# Nanobody design against a bacterial cysteine-rich CPCC domain-containing protein

Target sequence: MGYTCLVCNYDGLFEQPYTNGIASDEICPCCGFQYGYDDFDKKNSTFEEWRNRWIEEGCKWYSRSRKVPDKWDANEQLNIFRKTE

Starting nanobody (both chains numbered sequentially, not by an antibody scheme): EVQLLESGGGLVQPGGSLRLSCAASGRTSSIAFMGWFRQAPGKGREFVATIRRSLDVPYYGDSVKGRFTISRDNSKNTAYLQMNSLRAEDTAVYYCAAKVTYSGPVREAENYNYWGQGTQVTVSS

The predicted pose of the binder on its target:
């Protein structure tokens, strides 16, 4: 059981994204967002902008070193965002 | 099992505006994106715009960004394309399209599963 990425909802992070305001430095293996680096510039819109670009590009699995889970499905992973339909 | 019905095309002068509509029926809960591609005579299909059903996130082709606005009416399963500042090069058949998966880039026509019949937009002085 791991921690959840705030960008793409992948649930296999090794560390919490933030502990007492301090970022983990982890790179999400699913969407490629790096905590403490890609979030430094702007407010809360940074997660949304990364998510929107990742989705626009086709939800490609980012990591070369961590295998894509056998039953991984971007549609299901992002389903939390489909409730208004 | 998803049907798309376009409307709103026509003839307009340069600088004018048109509003296209695309109504979806059938298994509409399966749709993740609704949008438009266009095809001018002798050319391939060009991505115009698509809107992600979740949170109504829009994506635009470079040639229309700033002039066209895509939107959606959730209660009617209908997408709209407001086309402003029209130019002669916008003349094409506009096809509504629906994409049922998040996989594959939204700008590529081969990733869209359902297509409308097309509506002609002609911009002529």
């Amino acid at each position: 059981m791991g921690y959840t990425c705030l960008v793409c909802n992948y649930d296999g992070l090794f560390e919490q994204p933030y502990t007492n305001g301090i970022a983990s430095d982890e790179i999400c293996p699913c969407c490629g967002f790096q905590y403490g680096y890609d979030d430094f510039d702007k407010k809360n819109s940074t997660f949304e902008e990364w998510r929107n670009r990742w989705i626009e590009e086709g939800c490609k699995w980012y990591s070369r070193s961590r295998k894509v889970p056998d039953k991984w499905d971007a549609n299901e992973q992002l389903n939390i965002f489909r409730k208004t339909e | 099992e998803v049907q798309l019905l376009e409307s709103g095309g026509g003839l307009v002068q340069p600088g004018g505006s048109l509003r296209l509509s695309c109504a979806a029926s059938g298994r509409t809960s399966s749709i993740a994106f609704m949008g438009w591609f266009r095809q001018a005579p002798g050319k391939g299909r060009e991505f115009v715009a698509t809107i992600r059903r979740s949170l109504d996130v829009p994506y635009y082709g470079d040639s229309v960004k700033g002039r066209f606005t895509i939107s959606r009416d959730n209660s009617k399963n209908t997408a709209y394309l407001q086309m402003n500042s029209l130019r002669a090069e916008d003349t094409a058949v506009y096809y509504c399209a629906a994409k049922v998966t998040y996989s594959g880039p939204v700008r590529e026509a081969e990733n869209y599963n359902y297509w409308g019949q097309g509506t002609q937009v002609t911009v002529s002085s």

All structures and effects on binding here came from computational predictions of the interface, not from measurements.

## CDR2 and CDR3 along target residues 56–58 and 81–85

With G104D applied in round 1, binding was predicted to be greatly reduced. The binder's G104, in CDR3, had formed a backbone-to-backbone hydrogen bond with target G58, and the variant had no reliable docked position. Glycine allows close approach and unusual backbone angles, either of which aspartate may have prevented.

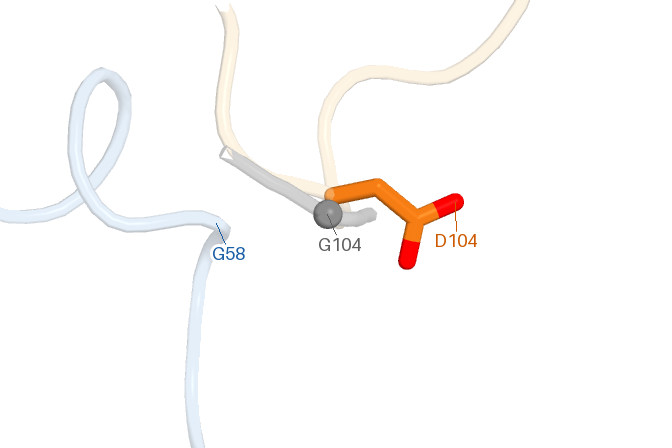
G104D near target G58, with the variant laid onto the earlier pose, the old side chain in gray, the new one in orange and target residues in blue. Only one of the repeated predictions is pictured each time, with dashes for its possible hydrogen bonds; only those that persist from model to model count as bonds in the text.

In round 2, R53N/S54Y/V106R was predicted to weaken binding sharply. In the binder's CDR2, R53 had formed a salt bridge with target E85, while S54 had hydrogen-bonded to the backbone of target F81 and rested against R82. V106, in CDR3, had held target E56 through packing and a backbone hydrogen bond. The variant could not be placed with confidence, and no one replacement could be blamed.

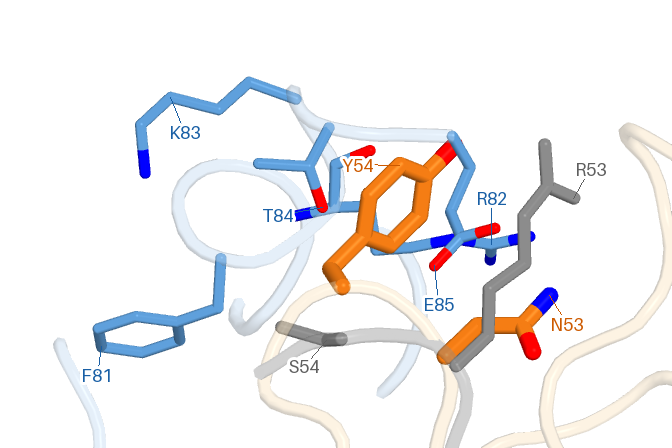
S54Y and R53N laid onto the earlier pose, beside target residues F81 to E85.

What S54N/V100T did in round 3 was cut predicted binding steeply. Asparagine replaced the small serine beside target F81 and R82, and threonine added a hydroxyl at a CDR3 position that had only grazed target N75. No dependable complex emerged to explain why such modest changes cost so much.

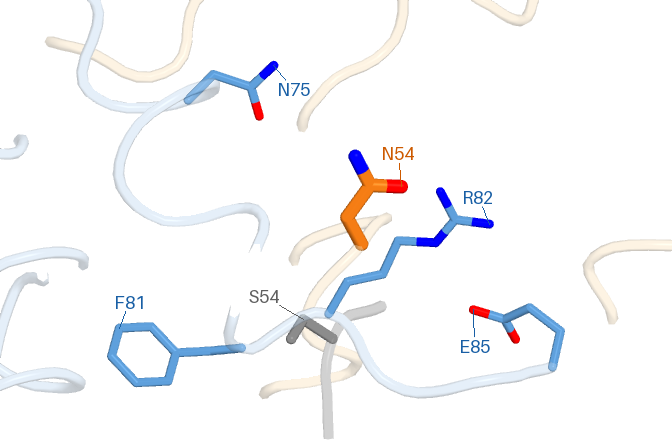
S54N with target N75, F81, R82 and E85.

Round 4 modified the binder through V100I/G104E/R107F, and its predicted affinity fell a long way. Besides enlarging the peripheral V100, this put an acid in place of the glycine at target G58 and removed the arginine that had paired with target E56. The pose became uncertain. The result echoed G104D, although the three effects could not be separated.

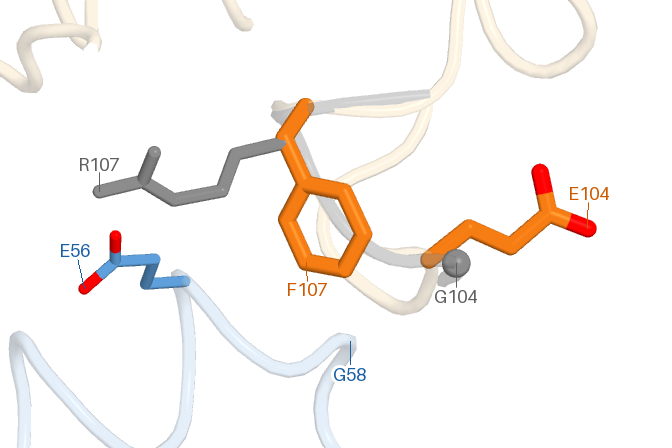
G104E and R107F laid onto the earlier pose, with target E56 and G58.

Round 5 made a single change, R107M, and the predicted outcome was a severe decline. Methionine is long and flexible like arginine but cannot form its salt bridge with target E56. With no convincing pose left, that charge pair in CDR3 looked like an anchor.

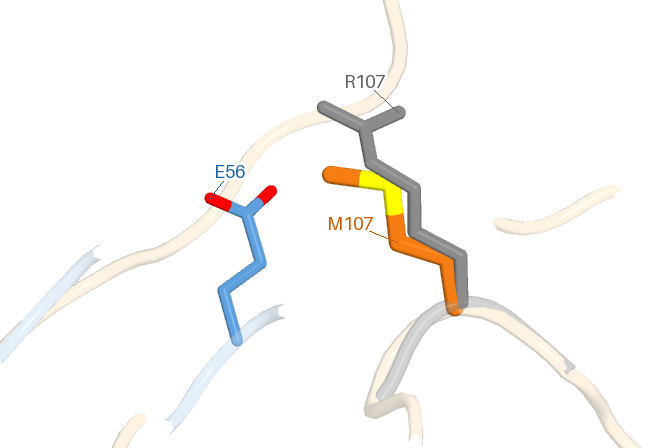
R107M laid onto the earlier pose, with target E56.

With R53Y applied in round 6, binding was expected to be roughly maintained. Tyrosine gave up the arginine's packing and salt bridge with target E85 and found no lasting partner, and the binder's Y102 lost contact with target C59. This salt bridge seemed dispensable, perhaps because E85 ends the target chain and may be mobile. The starting nanobody remained the best design so far.

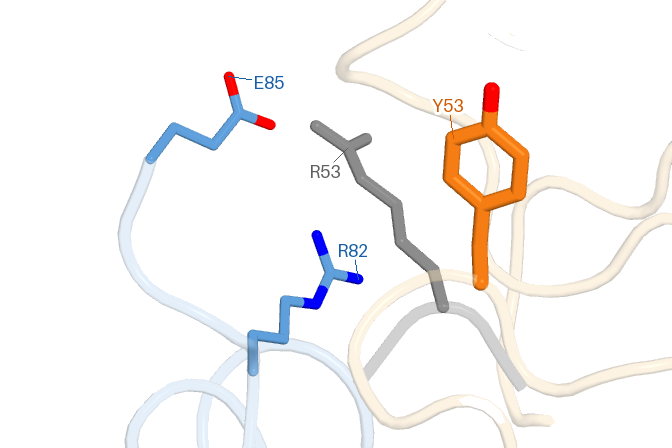
R53Y with target R82 and E85.

## The surface around target I55, C59 and N75

In round 7, R52L was predicted to strengthen binding greatly, and it was carried forward. The CDR2 arginine had hydrogen-bonded to target N52 and lain against target I55, whereas leucine kept only the I55 contact. Elsewhere in the binder, Y102 gained a hydrogen bond to target N75 and left I55, and R53 let go of target E85. A compact nonpolar side chain probably suited I55 better, since it avoided the cost of partly burying a charge.

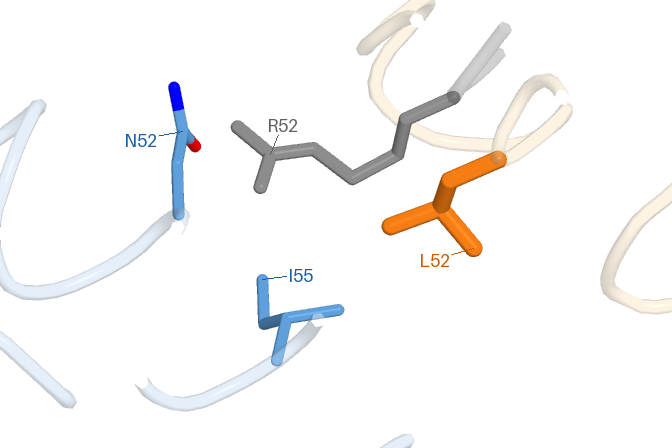
R52L with target N52 and I55.

What S103T did in round 8 was reduce predicted binding. The CDR3 serine had just brushed target G58. Threonine skimmed G58, C59, A74 and N75 without packing firmly, and the pose shifted. The binder's Y102 lost target C59 and traded its hydrogen bond to N75 for one from its backbone, while G104 gained a backbone bond to target G58. Branching close to the backbone may have disturbed the loop without providing useful reach.

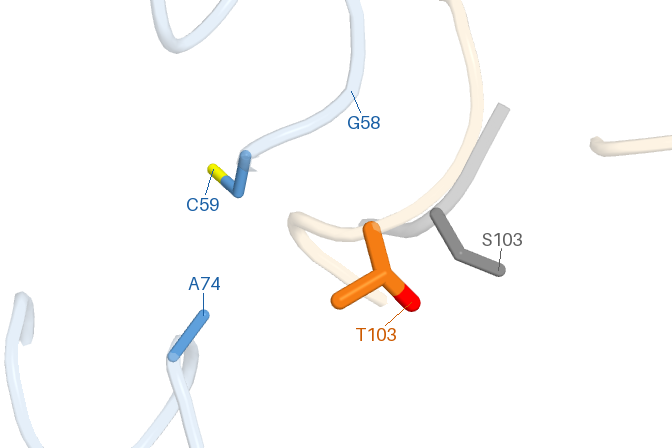
S103T with target G58, C59 and A74.

Round 9 modified the binder through Y59F/Y102L, and its predicted affinity rose. In CDR2, F59 lacked the tyrosine's hydrogen bond to the backbone of target N52, but still lay against N52 and E56 and added target I55. In CDR3, L102 kept target C59 and N75, exchanged L78 for A74 and gave up the hydrogen bond to N75. Nonpolar fit apparently outweighed the lost bonds, though neither replacement was tested alone. Both joined L52 in the best design so far.

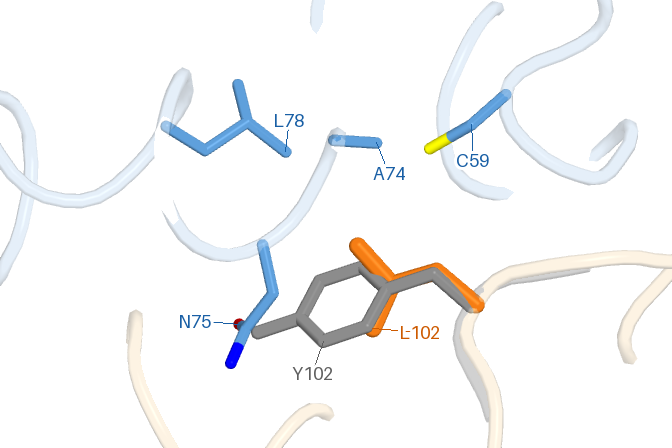
Y102L with target C59, A74, N75 and L78.

Round 10 brought F33E/L55K/R107T, and the computed outcome was a steep decline, with no trustworthy pose. The binder's F33, in CDR1, had covered target I55, and its L55, in CDR2, had nestled against target L78, F81 and R82. Charges would probably sit poorly at these largely nonpolar contacts, but losing R107's salt bridge to target E56 might have been enough by itself, as in round 5.

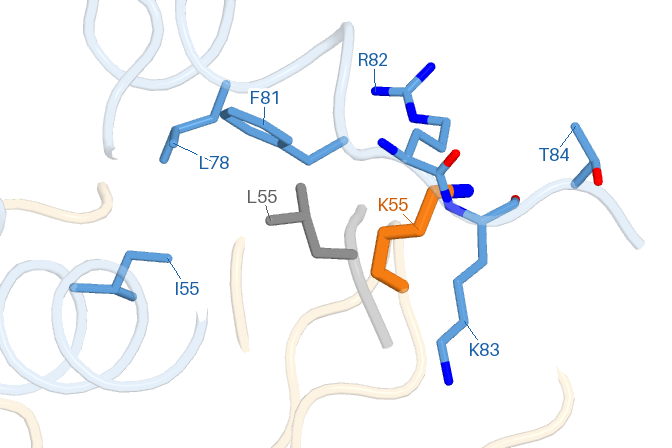
L55K laid onto the earlier pose, with target I55, L78 and F81 to T84.

With R53W/V57T/F59Y applied in round 11, binding was predicted to stay about level, and the set was not kept. The binder's W53, like the arginine before it, had no persistent contact, and T57 leaned on target N52 as valine had. Y59 recovered the hydrogen bond to that residue's backbone while keeping the ring's packing. The hydroxyl seemed to matter little, unless the other replacements masked its effect.

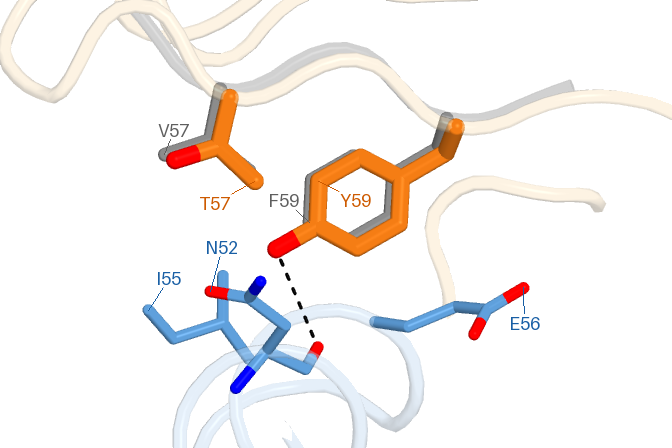
F59Y and V57T with target N52, I55 and E56.

In round 12, L102F/G104F was predicted to weaken binding severely. F102 kept only target N75 of the leucine's partners. F104 pressed against target G58 and C59, where glycine had made only light contact with E57 and G58. The pose moved, taking the binder's F33 and L52 off target I55 and its F59 off target N52, although S54 gained target R82 and V57 reached I55. The added bulk plausibly levered the binder out of position.

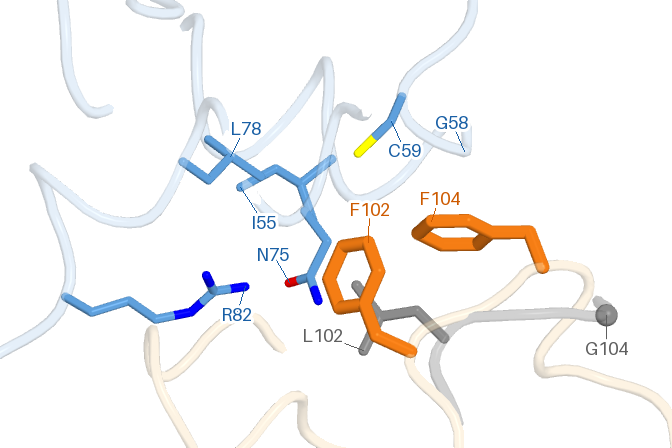
L102F and G104F, with the old binder laid onto the new pose, among target I55, G58, C59, N75, L78 and R82.

What A32N/L52I/S103Y did in round 13 was boost predicted binding, and all three were carried forward. Where serine had hardly reached the target, Y103 packed against C59, W72 and A74 and hydrogen-bonded to the A74 backbone. N32, in CDR1, went from no stable contact to grazing target N75 and R82, and I52 met target I55 more lightly than leucine had. The binder's S54 also gained packing and a hydrogen bond with target R82, and L102 reached target L78. The tyrosine, with reach that threonine had lacked, was the likeliest contributor but was not isolated.

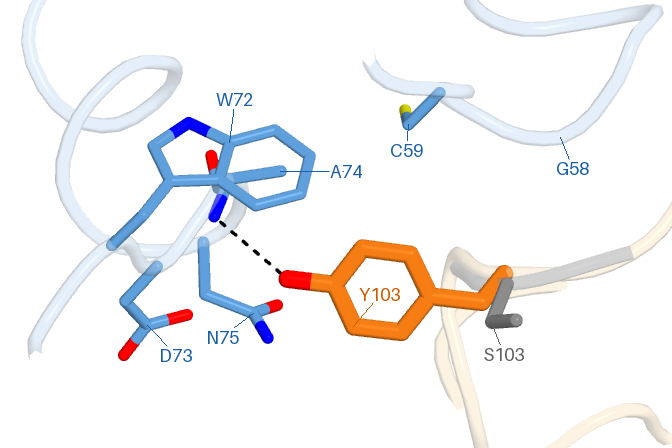
S103Y with target G58, C59 and W72 to N75.

## The flanks at target R82 and residues 52–58

Round 14 modified the binder through S54L/L102F, and its predicted affinity fell. L54 still lay against target R82 and kept the backbone bond with K83, but lost the serine's hydrogen bond to R82. F102 exchanged target A74 for I55 and added a backbone hydrogen bond to N75. The binder's I52, framework R72 and Y103 also gained interactions with target I55, E85 and D73, respectively. The lost bond or the larger ring may have outweighed these gains, but the contacts did not settle it.

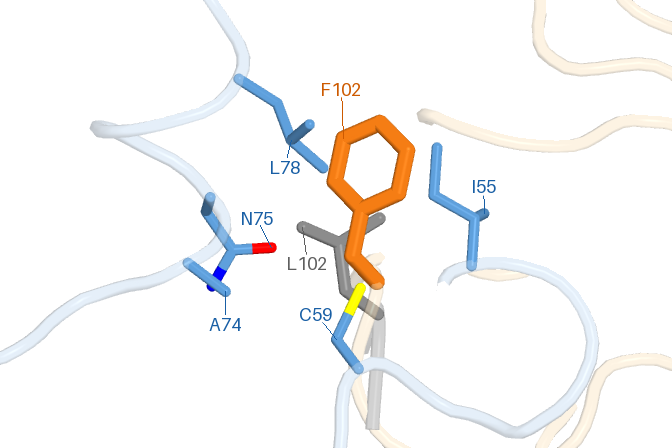
L102F with target I55, C59, A74, N75 and L78.

The change in round 15 was V57D/V106K, and the predicted outcome was a large decline. The binder's two valines had packed against target N52 and E56, respectively, and the variant had no well-defined pose. Aspartate may have been repelled by the nearby target E56. Lysine might seem a natural partner for that glutamate, yet like arginine at position 106 in round 2, it came in a set that fared badly.

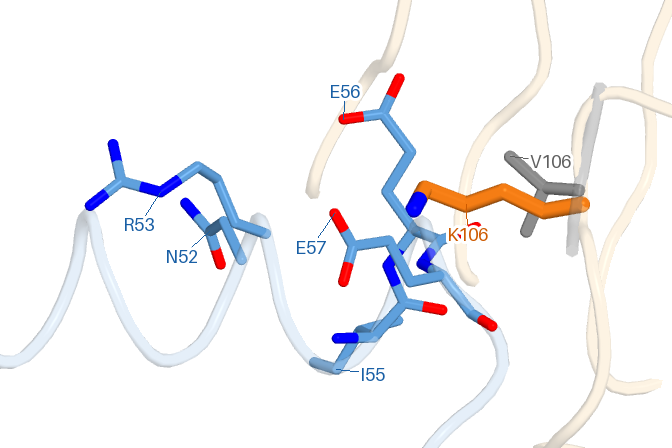
V106K laid onto the earlier pose, with target N52, R53, I55, E56 and E57.

With S54R applied in round 16, modelled binding was about the same, and serine was retained. The arginine left target R82 to lie along N75 and hydrogen-bond with N75 and N79, while keeping the backbone bond with K83. The binder's L55 lost its contact with target R82. One set of polar interactions appeared to have substituted for another.

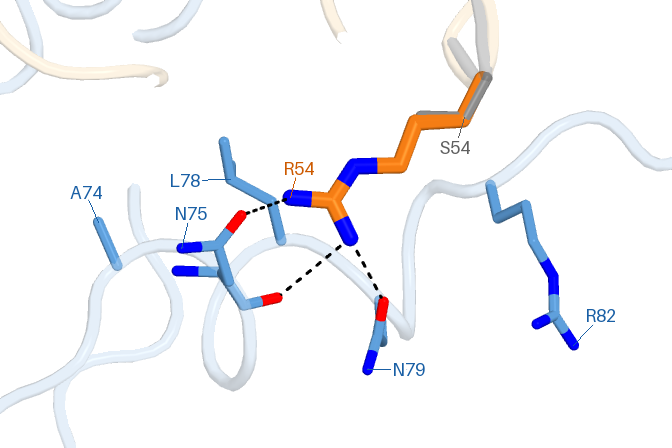
S54R with target A74, N75, L78, N79 and R82.

In round 17, L55Y was predicted to weaken binding. The tyrosine retained the leucine's contacts with target F81 and R82 and added L78, but the binder's L102 lost L78. The larger ring may have competed with CDR3 for the same surface.

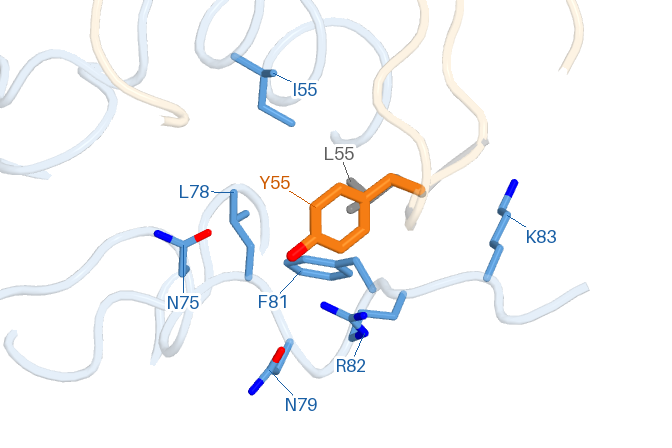
L55Y with target I55, N75, L78, N79 and F81 to K83.

What V57H/F59K/P105R did in round 18 was lower predicted binding. H57 hydrogen-bonded to target N52 and E56. K59 formed a salt bridge with E56 but lacked the ring's packing on target N52 and I55, and R105 added a salt bridge to the proline's contact with target E57. The binder's N32 gained hydrogen bonds and I52 settled against target I55. However, R107 lost its bridge to target E56, and the hydrogen bonds from S54 to target R82 and from G104 to target G58 disappeared. The new charge pairs seemed to displace more valuable interactions.

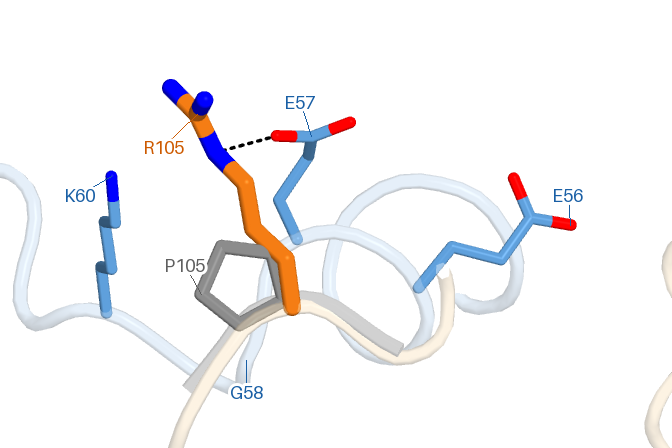
P105R with target E56, E57, G58 and K60.

Round 19 modified the binder through D56E/Y103R/P105F, and its predicted affinity dropped. In CDR2, glutamate only skimmed target K83, where aspartate had packed. R103 merely grazed target G58 and W72, losing the tyrosine's packing and hydrogen bond, and F105 lay against target E56 instead of E57. The binder's S54 and G104 again lost their bonds to target R82 and G58, despite new ones from N32 and R53. Losing the tyrosine or the proline's rigidity could each have contributed.

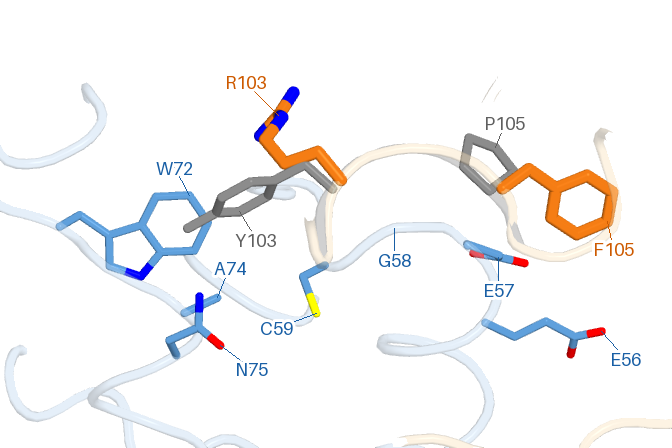
Y103R and P105F with target E56 to C59, W72, A74 and N75.

## The whole interface

The best design overall came from round 13. It differed from the start by A32N/R52I/Y59F/Y102L/S103Y and was predicted to bind far better, with a confidently modelled interface.

Final sequence: EVQLLESGGGLVQPGGSLRLSCAASGRTSSINFMGWFRQAPGKGREFVATIIRSLDVPFYGDSVKGRFTISRDNSKNTAYLQMNSLRAEDTAVYYCAAKVTLYGPVREAENYNYWGQGTQVTVSS

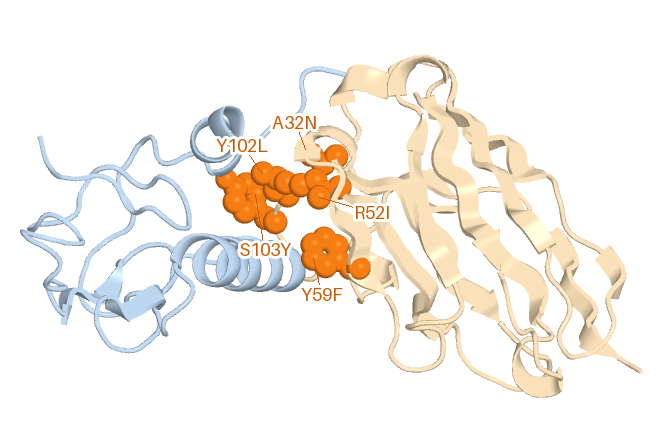
The final complex, with the target in pale blue, the binder in pale orange and the side chains that differ from the start as orange spheres.

The predictions favored nonpolar cover around target I55, with rings at binder positions 33 and 59 and leucine or isoleucine rather than arginine at 52. The target surface formed by C59, W72, A74, N75 and L78 was best served by the binder's L102 and Y103. Toward the target's end, leucine at binder position 55 suited F81 and R82 better than tyrosine, with S54 and D56 engaging target R82 and K83.

Along target residues 56–58, the predictions favored keeping the binder's G104, P105, V106 and R107, which supplied backbone hydrogen bonds, close packing and the salt bridge to E56. Glycine and arginine had the firmest support, since each was costly to replace on its own. Binder position 53 was tolerant, and 54 accepted arginine.

The predictions argued against threonine at binder position 103 and any of the side chains tried at 104. On weaker evidence from combined replacements, they also disfavored phenylalanine at 102 and charges in place of the binder's nonpolar contact residues, even where these created new salt bridges.